# Fitting a nanobody to an ArsR family regulator

A surface that mixes oily side chains with charged ones poses a chemical problem: a binder has to cover the nonpolar parts without cutting the charges off from water or a polar partner. The site here, on an ArsR family transcriptional regulator from Thermoprotei, was such a surface.

Target sequence: MRRPVPIEALIMDLIRDKGDMWFNDLMQALRAWYPDVTEKEVLMALMRLELSRLIIVQKVVRKDGATYHIRVVKD

Starting nanobody: EVQLVESGGGVVQPGGSLRLSCAASGFIFSRKTMYWYRQAAGIERELIASILGEDYTYYVDSVKGRFTISRDNSENTMYLQMNSLRAEDTGLYYCASLNLRALFSGGKLAFYWGQGTLVTVSS

All structures and binding effects here were model predictions, and experiments might show something different. Residues are numbered sequentially along each chain, not by an antibody scheme.

In the starting model, the nanobody's first binding loop, CDR1, met target V5, A9 and D13. CDR2 reached from target P6 to L54, and CDR3 gathered nonpolar side chains around target W33. Each round modified the current lead, the best design up to that point.

## CDR3 and the helix around target D13

Round 1 tried L109→S, and predicted binding deteriorated relative to the start. Binder L109 had rested against target P4, W33 and Y34, whereas serine made no lasting contact. A small polar side chain was probably a poor match for those rings.

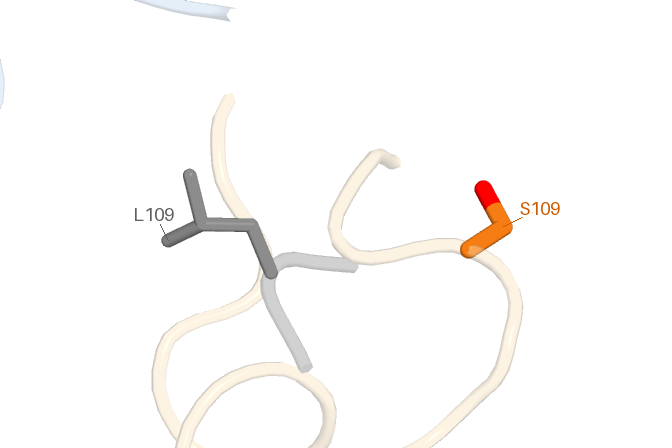
L109→S, with the old binder laid onto the new pose, the old side chain gray and the new one orange; target residues, blue in close-ups, are too distant to appear here. These views use one predicted model apiece and draw its polar contacts as dashes; the discussion ignores those that don't recur across predictions.

In round 2's T33→Q/G53→A variant, the modelled interaction was weakened. Glutamine reached further, to target M12 and R16, and alanine touched target L54. However, the hydrogen bond from the binder's backbone at position 33 to target D13 disappeared, which may have outweighed the additions.

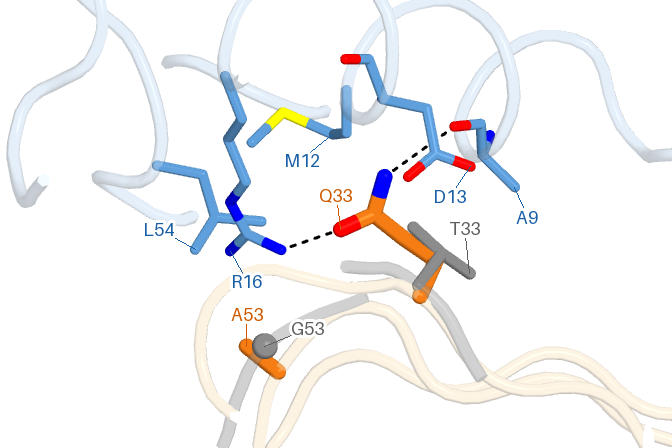
T33→Q/G53→A beside target A9, M12, D13, R16 and L54.

With L52→M/L109→F in round 3, the predicted complex seemed more tightly bound. Methionine kept leucine's contacts with target E8, A9, M12 and R16. Phenylalanine held on to target P4 and W33 and traded Y34 for V5 and L10, plausibly filling that nonpolar patch better. Neither substitution was tested alone, and both were carried into the current lead.

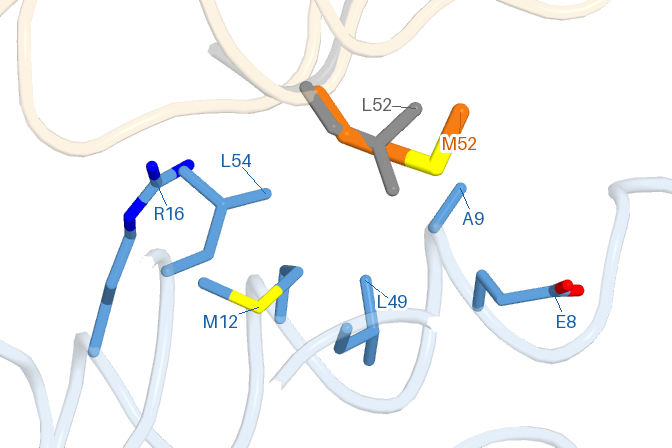
L52→M among target E8, A9, M12 and R16.

The computed affinity of round 4's T33→N/Y35→R/Y56→T variant probably sank far below the current lead's. Binder Y35 had covered target V5 and A9, while Y56 had spanned target E8, R48, L49, S52 and L54. Removing both rings and placing a charge by a nonpolar patch were likely liabilities, but the variant could not be placed reliably, so its contacts were unknown.

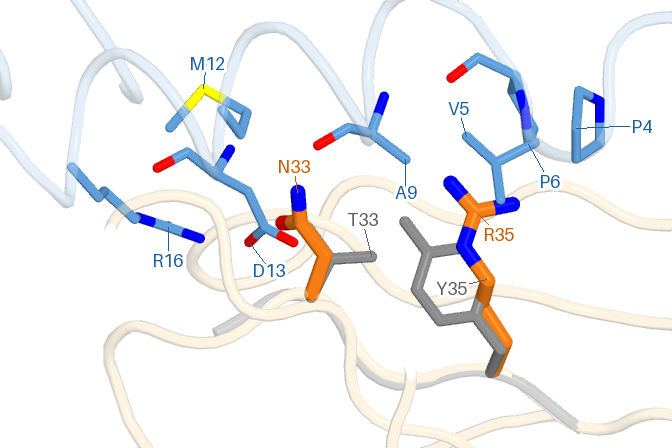
T33→N and Y35→R laid onto the earlier design's pose, near target V5, A9, D13 and R16.

In round 5, the T33→S variant's predicted grip was about as tight as before. Serine preserved threonine's hydrogen bonds to target A9 and D13, suggesting that the methyl group was dispensable. Some packing came and went elsewhere, and the current lead kept its threonine.

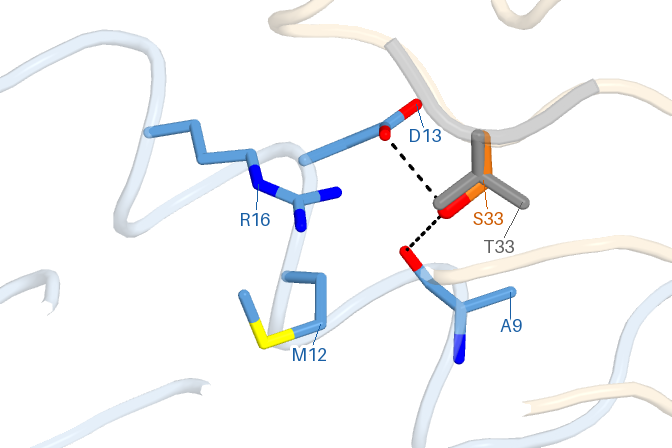
T33→S next to target A9, M12, D13 and R16.

## The target's N-terminal loop and W33

Applied in round 6, F109→L/F111→Y was predicted to be detrimental to binding. Leucine no longer reached target V5 and L10, and tyrosine only grazed target V5, where binder F111 had packed. The framework also lost Y37's hydrogen bond to the target P4 backbone and L47's contact with target P6, suggesting a poorer fit along the whole loop.

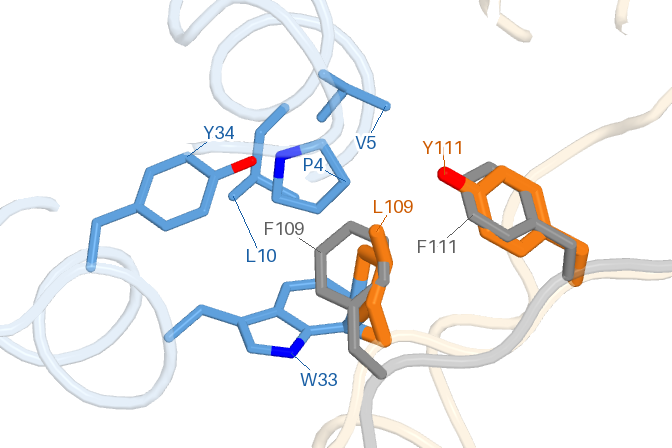
F109→L/F111→Y with target P4, V5, L10, W33 and Y34.

Round 7 brought Y35→D/L100→W/F104→N, and computed binding deteriorated sharply. Tryptophan lay against target L14, D17 and W33, but aspartate gave up target V5 and A9, and asparagine let go of target L14. The new ring apparently could not make up for turning two aromatic residues into short polar ones.

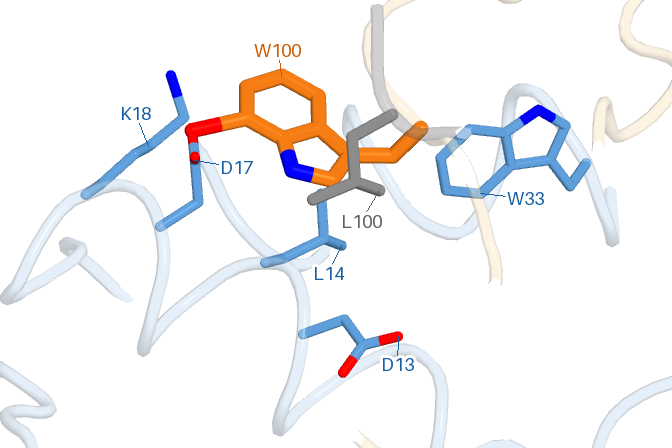
L100→W near target D13, L14, D17, K18 and W33.

In round 8's R31→N/Y58→V/G107→S variant, the predicted interaction was greatly weakened. The contacts did not explain this: binder positions 31 and 107 stayed at the fringe of the interface, and valine touched target P6 as tyrosine had.

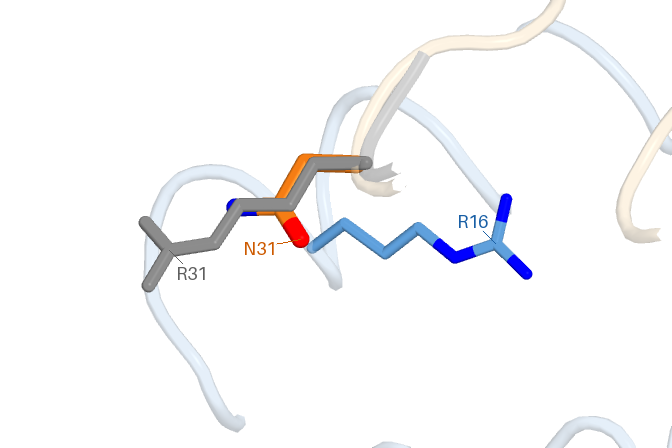
R31→N beside target R16.

## CDR2 and the surface from target M12 to L54

With M52→T in round 9, the modelled complex seemed more loosely bound. Threonine kept target M12 but lost the packing against target E8 and A9 and the backbone hydrogen bond to R16. Binder E54 gained a salt bridge to target R16, while binder K32 lost its own to target D13. The short, branched side chain probably could not span a surface that both leucine and methionine had covered.

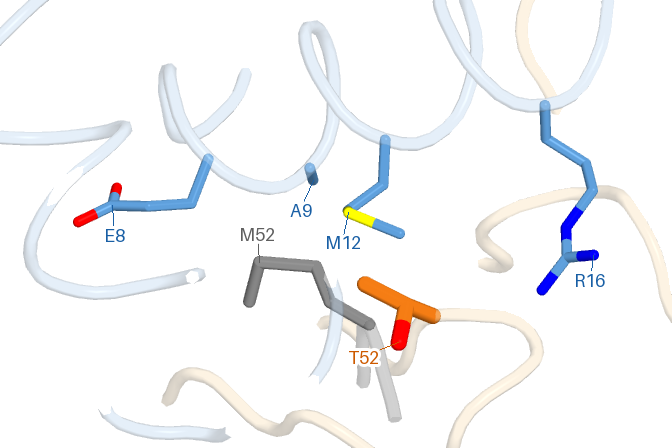
M52→T facing target E8, A9, M12 and R16.

The predicted affinity of round 10's T33→S/G53→R/Y58→I variant probably rose above the current lead's. Where glycine had hardly reached target L54, arginine lay against it and hydrogen-bonded to the backbone of target S52 and R53. Isoleucine kept target P6 and added E8, and serine still bonded to target D13.

Arginine's long reach and hydrogen-bond donors suit exposed backbone carbonyls. Since T33→S alone had been about neutral, the gain more likely came from position 53, 58 or both. All three substitutions entered the current lead.

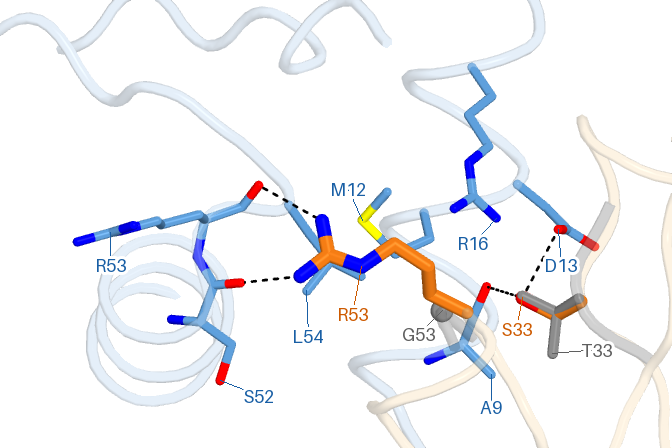
T33→S and G53→R with target A9, D13, S52, R53 and L54.

In round 11, the K32→R/R53→G/F111→Y variant's computed grip was looser than before. Arginine at binder position 32 maintained the salt bridge to target D13. Glycine, however, surrendered the hydrogen bonds to the target backbone, and tyrosine kept target V5 but lost P4. Either loss could have contributed.

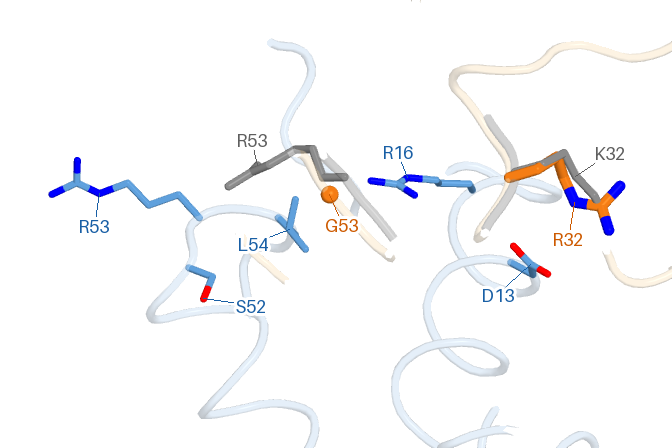
R53→G and K32→R near target D13, R16, S52, R53 and L54.

Round 12's R31→K/Y56→F/L103→R was predicted to harm binding. Each new side chain had the same partners as the old, so the direct contacts explained little. Possible costs included a charge beside target W33, the missing hydroxyl at binder position 56, and binder F109's lost contact with target L10.

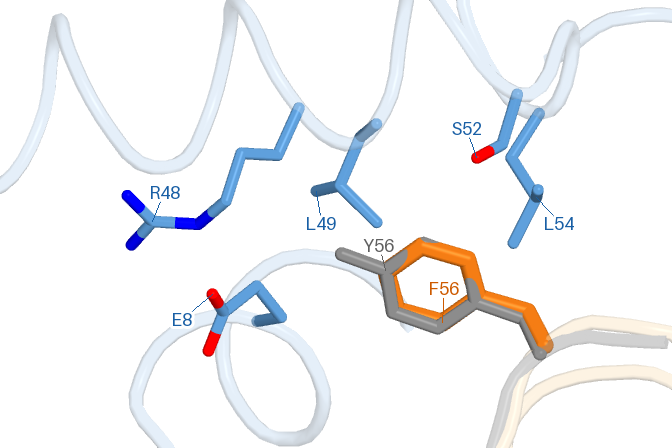
Y56→F against target E8, R48, L49, S52 and L54.

## The patch around target V5 and A9

Round 13 tested R31→E/Y35→D/F111→Y, and predicted binding deteriorated severely. Binder Y35 and F111 had together covered target P4, V5 and A9, but no trustworthy arrangement emerged for the variant. As in round 7, aspartate at position 35 was a plausible but unisolated cause.

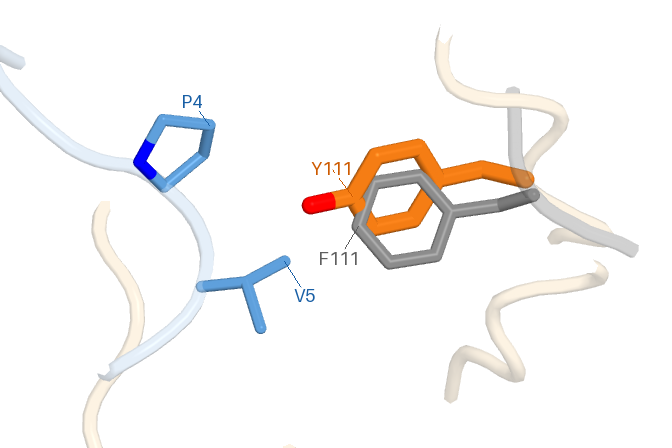
F111→Y beside target P4 and V5.

In round 14's Y35→W/G107→A/F109→Y variant, the modelled interaction was much weakened. Tryptophan still covered target V5 and A9, but tyrosine at binder position 109 made no stable contact where phenylalanine had met target P4, L10 and W33. The added hydroxyl, or extra bulk at the other positions, may have spoiled a close fit.

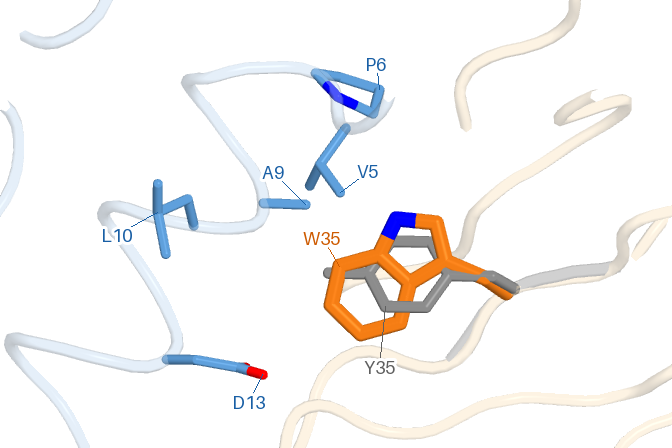
Y35→W among target V5, P6, A9, L10 and D13.

With S50→D/L98→F in round 15, the computed complex seemed far more loosely bound. Aspartate largely lost serine's contact with target P6. Phenylalanine kept leucine's partners, target V5, L10 and D13, yet binder F109 lost target L10 and binder F111 lost target P4. Crowding by the ring or a poorly solvated charge could have been responsible.

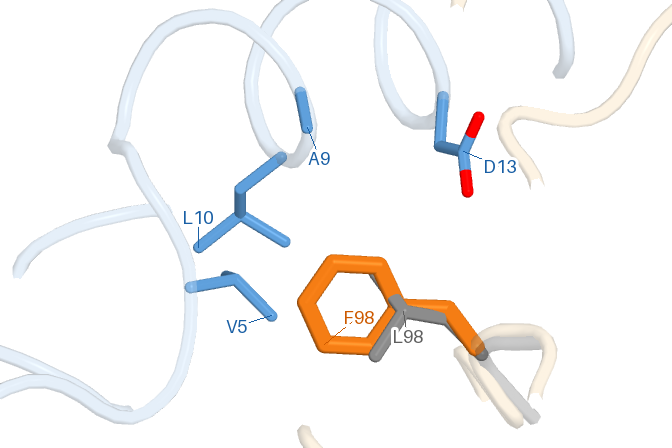
L98→F with target V5, A9, L10 and D13.

## The flanks at target W33 and L54

In round 16, the L103→M variant's predicted affinity probably climbed above the current lead's. Methionine lay against target W33 as leucine had, and neighbouring binder F104 now touched that ring too. A flexible, unbranched chain may have let both settle against the tryptophan. The substitution joined the current lead.

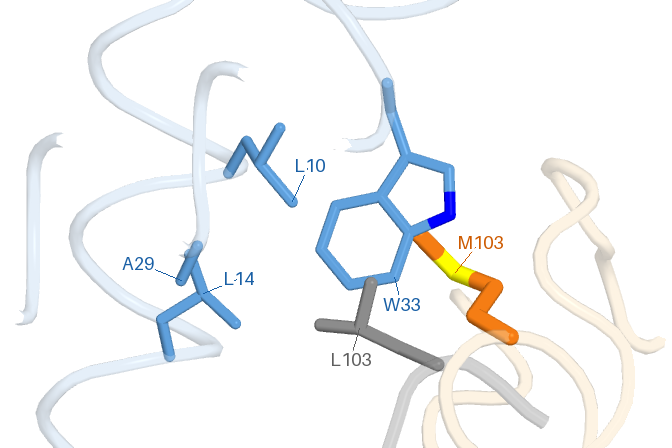
L103→M near target L10, L14, A29 and W33.

In round 17, the R53→I/L98→F variant's modelled grip was far looser than before. Isoleucine could not supply arginine's hydrogen bonds, and phenylalanine exchanged target L10 and D13 for V5. The nanobody shifted, and its K32 and S33 lost their bonds to target D13, which a new salt bridge from binder E54 to target R16 apparently did not offset.

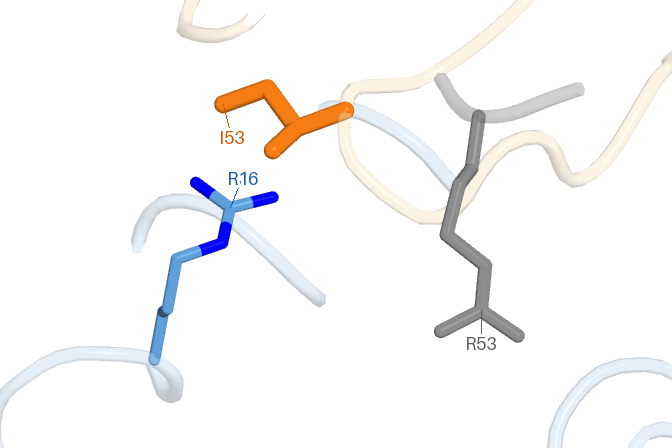
R53→I near target R16, with the old binder laid onto the new pose.

## What this target wants from a binder

The best design came from round 16. It carried T33→S/L52→M/G53→R/Y58→I/L103→M/L109→F and was predicted to bind far better than the start, with a confidently modelled interface.

Final nanobody: EVQLVESGGGVVQPGGSLRLSCAASGFIFSRKSMYWYRQAAGIERELIASIMREDYTIYVDSVKGRFTISRDNSENTMYLQMNSLRAEDTGLYYCASLNLRAMFSGGKFAFYWGQGTLVTVSS

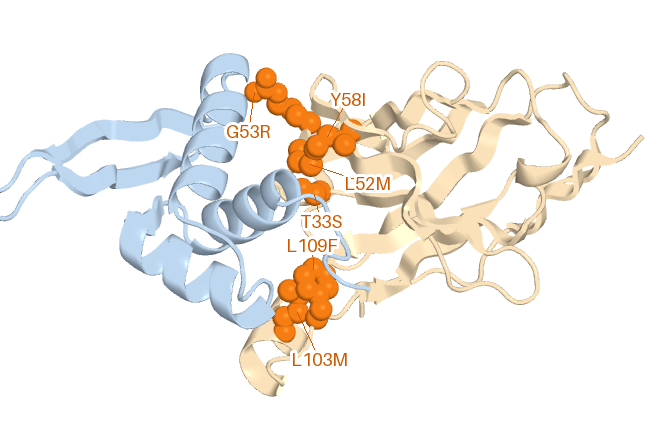
The final complex, with the target pale blue, the binder pale orange and the side chains that differ from the start as orange spheres.

The predictions favored a few polar anchors amid broad nonpolar packing. Target D13 was served by a positive charge at binder position 32 and a small hydroxyl residue, serine or threonine, at 33. Binder Y37 and R53 supplied hydrogen bonds to the target's backbone.

For packing, the predictions favored tyrosine at binder positions 35 and 56, a long nonpolar chain at 52, and leucine at 98. Phenylalanines at 109 and 111 covered the target's N-terminal loop, with binder I58 against target P6. Methionine at 103, beside binder F104 on target W33, was the only predicted gain traced to a single substitution.

They disfavored short polar residues at binder positions 52 and 109, each tested alone. Designs with a charge at 35 or 50, phenylalanine at 98, or tyrosine at 109 or 111 also fared worse, although those substitutions always came with others, so the case for avoiding each is less certain.